The target was a CHAP domain-containing protein from Clostridium botulinum, or possibly one domain of it. The site in question was a surface of β-strands and their adjoining loops, and the binder was a 91-residue minibinder.

Target sequence: MNKRRGLIQYRNGENEKPKVDDLLVFTDTEFGHVVIVTEVGDDYIEVIQQNMGSSSRDKFTLKYKNKKYFIGGKRSPAGWLRKANYN

Starting binder: MDLKELWKALGSAPPEELIEAAIDFIAYIFERLDDEEKAEPLMRELEELYEEFLRMLRSGRRRSRRYRGNDNVLAIYFYAKLRRERRRRRS

Predicted starting complex, target first:
């Protein structure tokens, strides 16, 4: 379990399911990108992200395979961050 | 280190350092967001970054490496506003 400064890091493909308020972190380009999970469905994740001066919603796939959760679709995050205490 | 310095570090981080830079930036926000005395100054800092980002877009200076990842602050700004509103409704 990677806990730094009150945030827990989960890797994509880990056995912990993403939750609302998790932050997906993308490292697949030179431009870092972080989006916020607003809804978790059985086979999808909805997020809020910035789109040129306005917020927008977006969807990613959520797959459960071999007891592990994978977020994918148009992009795959490296993982997600979660606040250790929801106070 | 303040929020502006953390934002600049995130925007200039090489790919191998992006997750750690993101943790630092996000942790600063979450440490303050759930305490109303700390949340108000935090929202001021976020709004200043948001306005600075908008000025950069209008000036056409968004091509520099310093502006990589700048969209992250806007997503976080809107999320922070939403989370404060949800907390206020629960109380």
């Amino acid at each position: 379990m990677n806990k730094r400064r009150g945030l827990i890091q989960y890797r994509n493909g880990e056995n912990e399911k993403p939750k609302v308020d998790d932050l997906l972190v993308f490292t697949d380009t030179e431009f870092g990108h972080v989006v916020i999970v607003t809804e978790v469905g059985d086979d999808y994740i909805e997020v809020i992200q910035q789109n040129m001066g306005s917020s927008s919603r977006d969807k990613f796939t959520l797959k459960y395979k071999n007891k592990k959760y994978f977020i994918g679709g148009k992009r795959s995050p490296a993982g997600w961050l979660r606040k250790a205490n929801y106070n | 280190m303040d929020l502006k310095e953390l934002w600049k570090a995130l925007g200039s981080a090489p790919p191998e350092e992006l997750i750690e830079a993101a943790i630092d930036f996000i942790a600063y926000i979450f440490e303050r967001l759930d305490d109303e005395e700390k949340a108000e100054p935090l929202m001021r800092e976020l709004e200043e970054l948001y306005e600075e980002f908008l000025r950069m877009l209008r000036s056409g200076r968004r091509r520099s490496r310093r502006y990589r990842g700048n969209d992250n602050v806007l997503a976080i700004y809107f999320y922070a506003k939403l989370r404060r509103e949800r907390r206020r409704r629960r109380s």

Every structure and every effect on binding described here was computed, not measured. Each design was made from the best so far, the incumbent, and mutations always refer to the binder. The starting binder, the first incumbent, could not be placed on the target with confidence.

The first design combined Y50L in helix 3 with F78H in helix 4, neither position having known contacts. Set against the incumbent, it was predicted to be a weaker binder. Its placement was also uncertain, so no contact explained the loss.

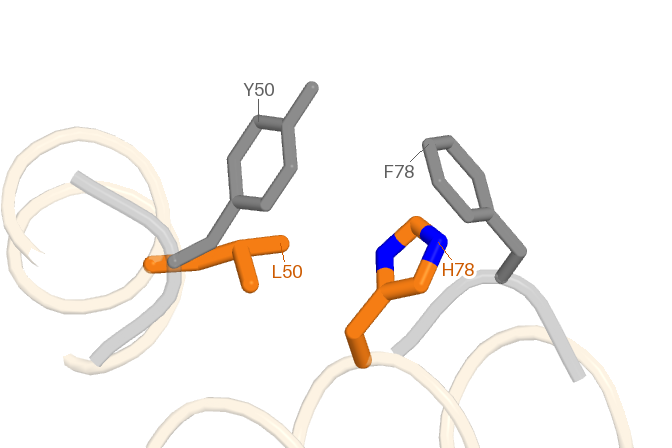
Y50L and F78H, with the old binder laid onto the new pose, old side chains gray and new ones orange; target residues, blue in these close-ups, are too distant to appear. Here and below, any dashes link polar atoms that lie close in one sampled model; only those that persist from model to model count as bonds in the text.

R68Q and R86K replaced two helix 4 arginines with no assigned partners. The variant was expected to be about as able to bind as before. It remained without a reliable pose and was set aside.

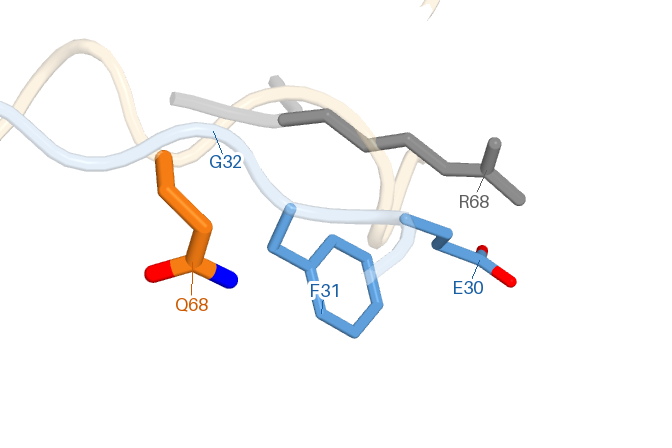
R68Q beside target E30, F31 and G32.

L74S and F78K put polar side chains at two hydrophobic positions of helix 4, whose contacts were likewise unknown. The change seemed to hurt predicted binding. Losing nonpolar surface may have mattered, but there was no dependable interface in which to check.

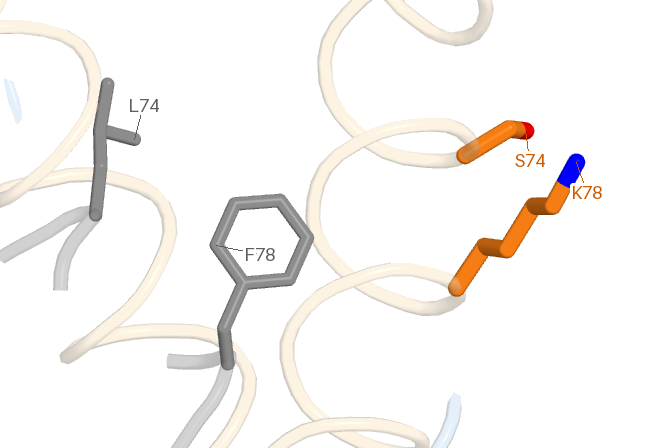
L74S and F78K, with the old binder laid onto the new pose and no target residue near enough to draw.

I19M in helix 2 came with L74N, again at positions without established partners. The pair left the modelled interaction essentially alone, and the pose unresolved. A polar residue at 74 was therefore not always costly at this stage.

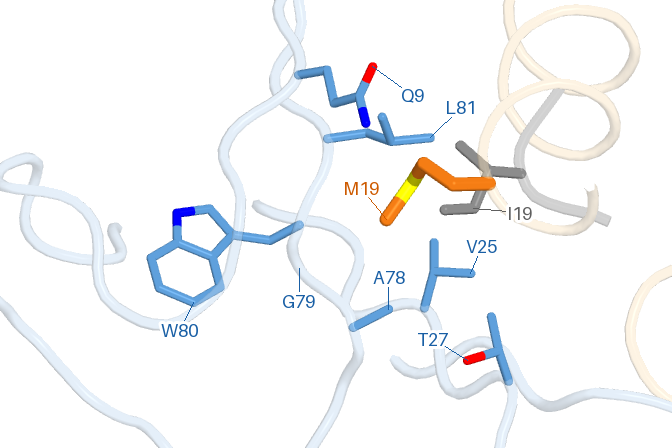
I19M among target residues including Q9, V25, T27 and L81.

G69N and Y79M altered a glycine and a tyrosine in the still unplaced helix 4. Compared with the incumbent, this binder showed no real change in predicted affinity. No trustworthy pose emerged, and the starting sequence stayed.

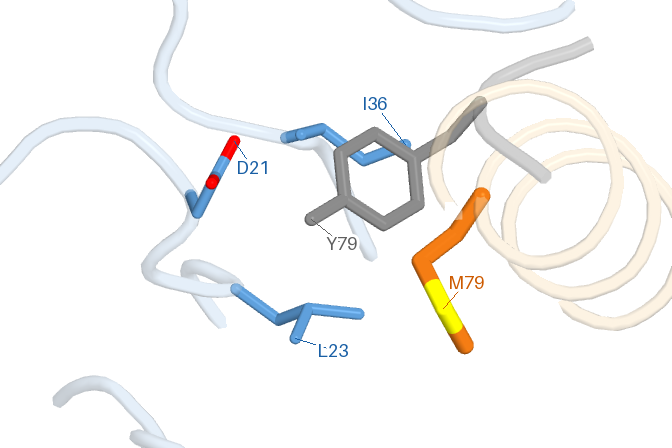
Y79M near target D21, L23 and I36.

Next came P14T in a loop and A75T in helix 4, neither with defined contacts beforehand. The computed outcome was an improvement, and this design became the incumbent. The binder now had a credible pose, in which T14 merely grazed target E30, while T75 packed against target I36 and hydrogen-bonded to the backbone of target Q50. Threonine offers both a methyl and a hydroxyl, which plausibly suited a hydrophobic spot beside exposed backbone, though the two mutations were not tested apart.

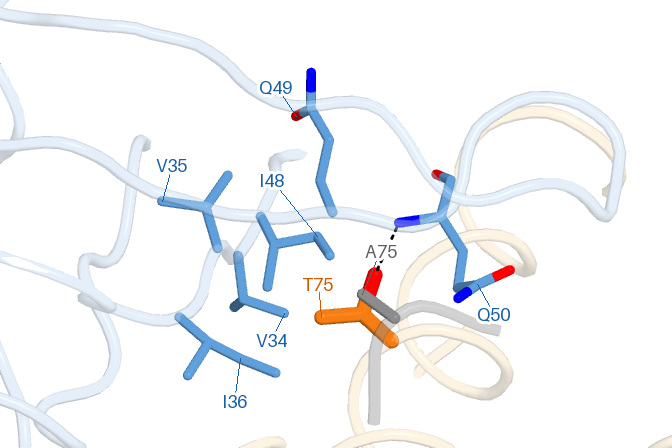
A75T with target V34, V35, I36, I48, Q49 and Q50.

I19V and F30G shortened two helix 2 residues: I19 had rested on target Q9 and V25, and F30 on target L7 and K83. The variant was predicted to be an equivalent binder and was not kept. V19 retained only V25, G30 barely reached K83, and salt bridges to target R4 and K83 disappeared. New packing of binder L18 on target H33 and V34 may have compensated.

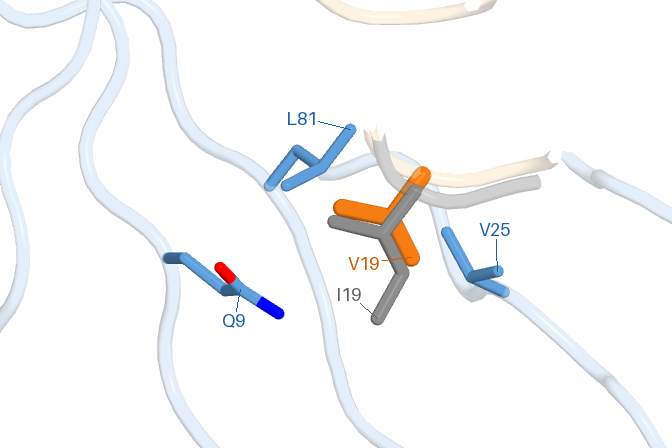
I19V with target Q9, V25 and L81.

T75N and R86Y replaced the threonine at target I36 and Q50 and an arginine that formed a salt bridge with target D21. The binder was now expected to be less able to bind. Its pose became uncertain again. Asparagine lacks threonine's methyl and tyrosine lacks arginine's charge, so either could have been responsible.

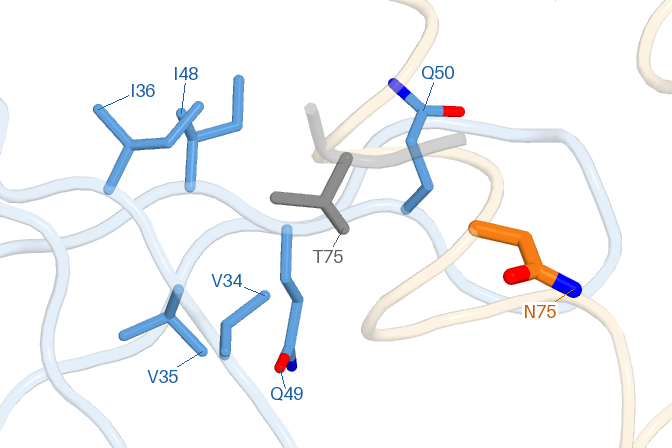
T75N, laid onto the earlier design's pose, with target residues including I36, I48 and Q50.

A13G changed a loop residue that brushed target E30 and F31, and E31F changed the binder glutamate paired with target R5. Together they seemed to hurt modelled binding. The model could no longer place the binder reliably. Giving up the salt bridge was a plausible cause, as was extra flexibility in the loop.

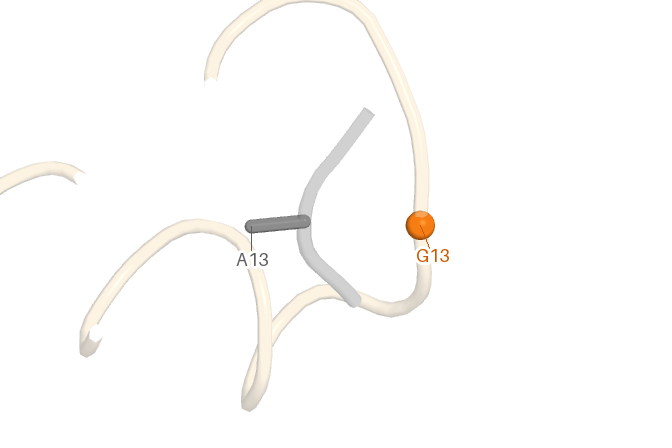
A13G, with no target residue close enough to show.

E20Y replaced the glutamate paired with target R4, and G69W a glycine lying just within reach of target F31. The pair weakened the predicted interaction, and again the pose lost its definition. Another acid facing an arginine was gone, although tryptophan may also have been too bulky for position 69.

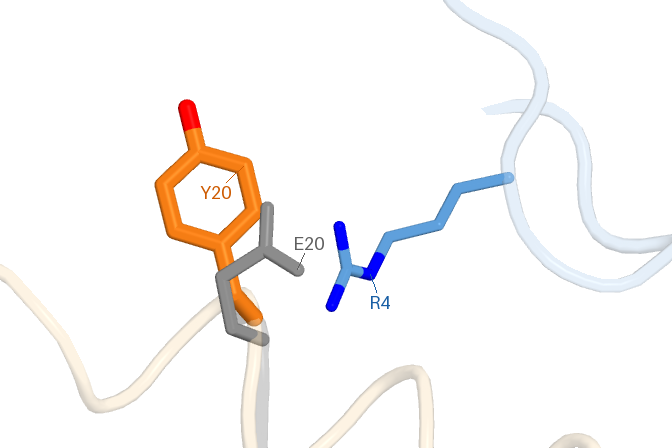
E20Y beside target R4.

A27G and F78L trimmed an alanine packed on target R5 and a phenylalanine packed on target I48 and Q50. This binder showed a gain in predicted affinity and became the incumbent. L78 lay against target I36 and I48, perhaps fitting those aliphatic side chains better than a ring had. G27 only skimmed target R5 and L7, but may have made room, since binder D24 gained a backbone hydrogen bond to R5. Binder R32 also came near R5, a like-charge approach that the design apparently tolerated.

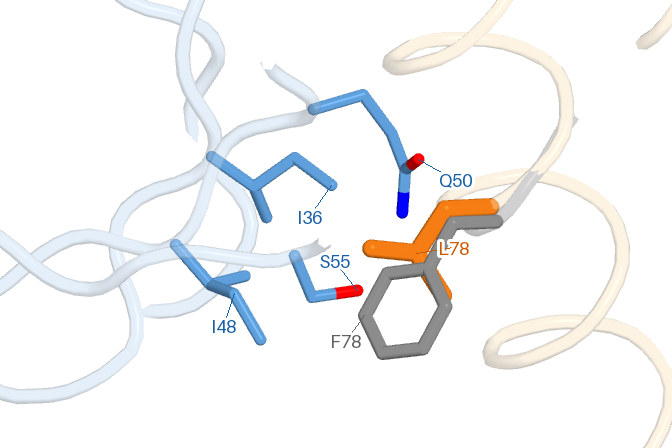
F78L with target I36, I48, Q50 and S55.

R68K and R86F changed the arginines that lay on target F31 and paired with target D21, respectively. The computed outcome was a decline. K68 still packed on F31, whereas F86 found no stable partner, and binder P15 and L78 lost some packing. Both designs with an aromatic residue at 86 had now fared worse, suggesting that the salt bridge mattered, though each carried a second mutation.

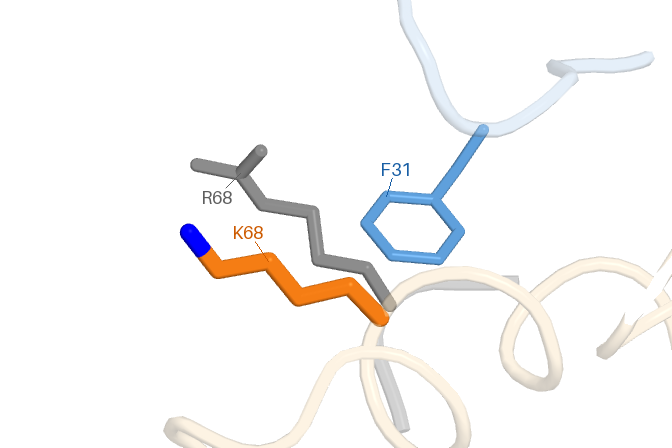
R68K against target F31.

P15A replaced a helix 2 proline resting on target T27 and E30, while I76L changed a helix 4 residue with no steady target contact. The variant was predicted to be a far stronger binder and took over as incumbent. A15 kept T27 and made a backbone-to-backbone hydrogen bond with E30; unlike proline, alanine has an amide hydrogen to donate. L76 packed on target L23 and V34, probably because leucine branches farther from the backbone and could reach them. Binder L18 and R83 gained packing too, while a few helix 2 contacts lapsed. The credit could not be divided between the mutations.

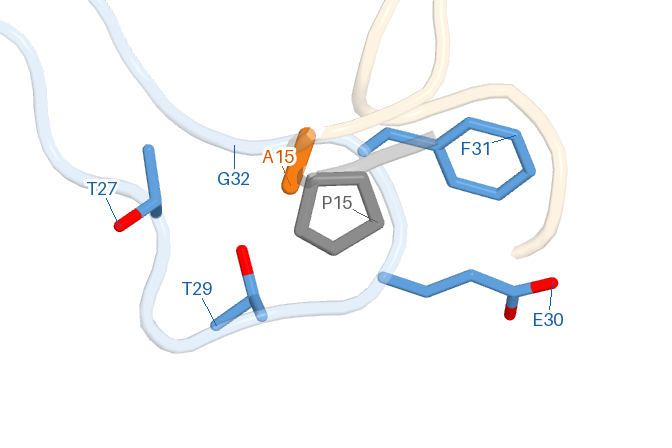
P15A with target T27, T29, E30, F31 and G32.

A22V enlarged an alanine that scarcely met target L81, and S64E altered a loop residue with no lasting contact. The variant was expected to bind about as well as the incumbent, which stayed. V22 packed on L81 and E64 remained unengaged. Binder Y50 gained contacts with target Q50, but binder N72 lost its hydrogen bond to the backbone of target F31, so the changes may have cancelled.

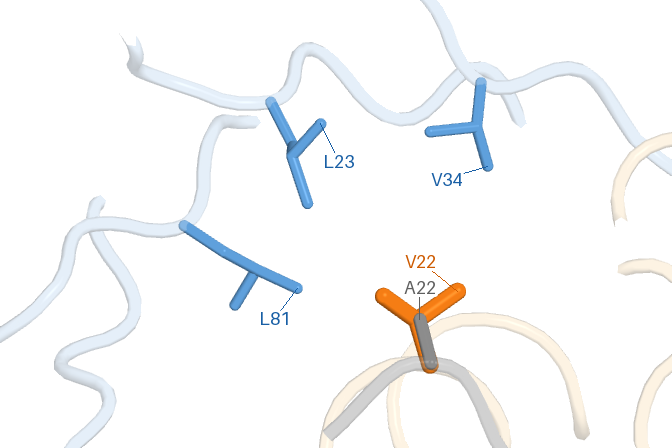
A22V with target L23, V34 and L81.

D24K reversed a charge paired with target R4 and R5, and L78M replaced the leucine by then touching target I36, I48 and Q50. The change seemed to do nothing to predicted binding and was not adopted. K24 lost the salt bridges and binder Y79 let go of target D21, while M78 kept leucine's partners and added target Q49. Either that packing compensated or the acid at 24 was dispensable.

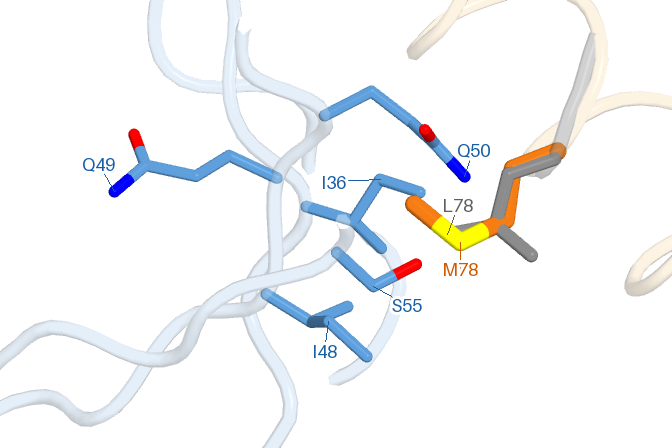
L78M with target I36, I48, Q49, Q50 and S55.

D71G removed an aspartate in light contact with target Q50, N51 and M52, and L74M replaced a leucine packed on Q50 and M52. The pair left the modelled interaction much as it was. G71 only grazed Q50, while M74 extended its packing to N51, suggesting that this patch accepted either nonpolar side chain.

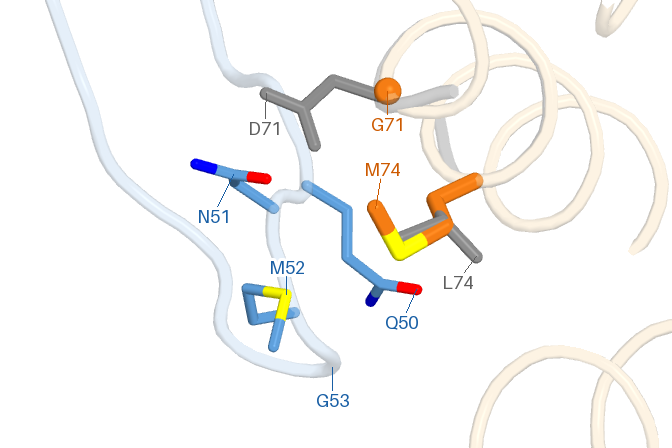
D71G and L74M with target Q50, N51, M52 and G53.

The best design overall was thus the one that introduced P15A and I76L, on top of P14T, A75T, A27G and F78L. It had a confidently modelled interface and was predicted to bind far better than the start.

Final binder: MDLKELWKALGSATAEELIEAAIDFIGYIFERLDDEEKAEPLMRELEELYEEFLRMLRSGRRRSRRYRGNDNVLTLYLYAKLRRERRRRRS

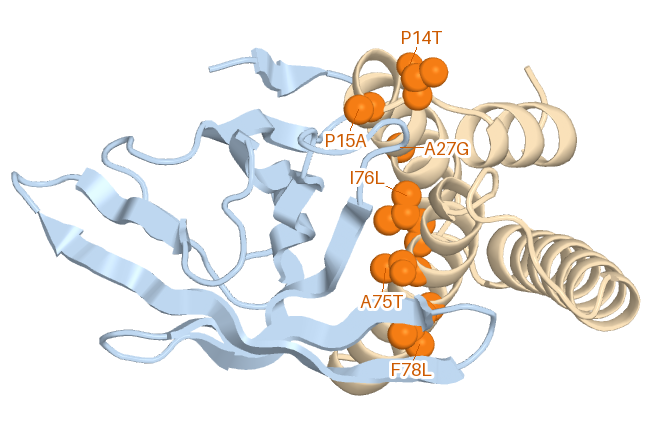
The final complex, with the target pale blue, the binder pale orange and side chains differing from the start as orange spheres.

The predictions favored a binder that laid helices 2 and 4 across the target's hydrophobic strands. Helix 4 did best with threonine at 75, touching target I36 and the Q50 backbone, leucine at 76 on target L23 and V34, and leucine or methionine at 78 on target I36 and I48. Binder N72 and Y79 added hydrogen bonds to the target backbone. In helix 2, alanine at 15 allowed backbone pairing with target E30, L18, I19 and I23 supplied nonpolar packing, and glycine sufficed at 27.

Around that core, the predictions favored binder arginines at 83 and 86 facing target D21, and glutamates at 20 and 31 toward target R4 and R5, though the acid at 24 appeared negotiable. They argued against aromatic replacements at 20, 31 and 86, asparagine at 75, and histidine or lysine at 78. Because every mutation was tested with a partner, these preferences remained inferences, and additional contacts alone did not guarantee better predicted binding.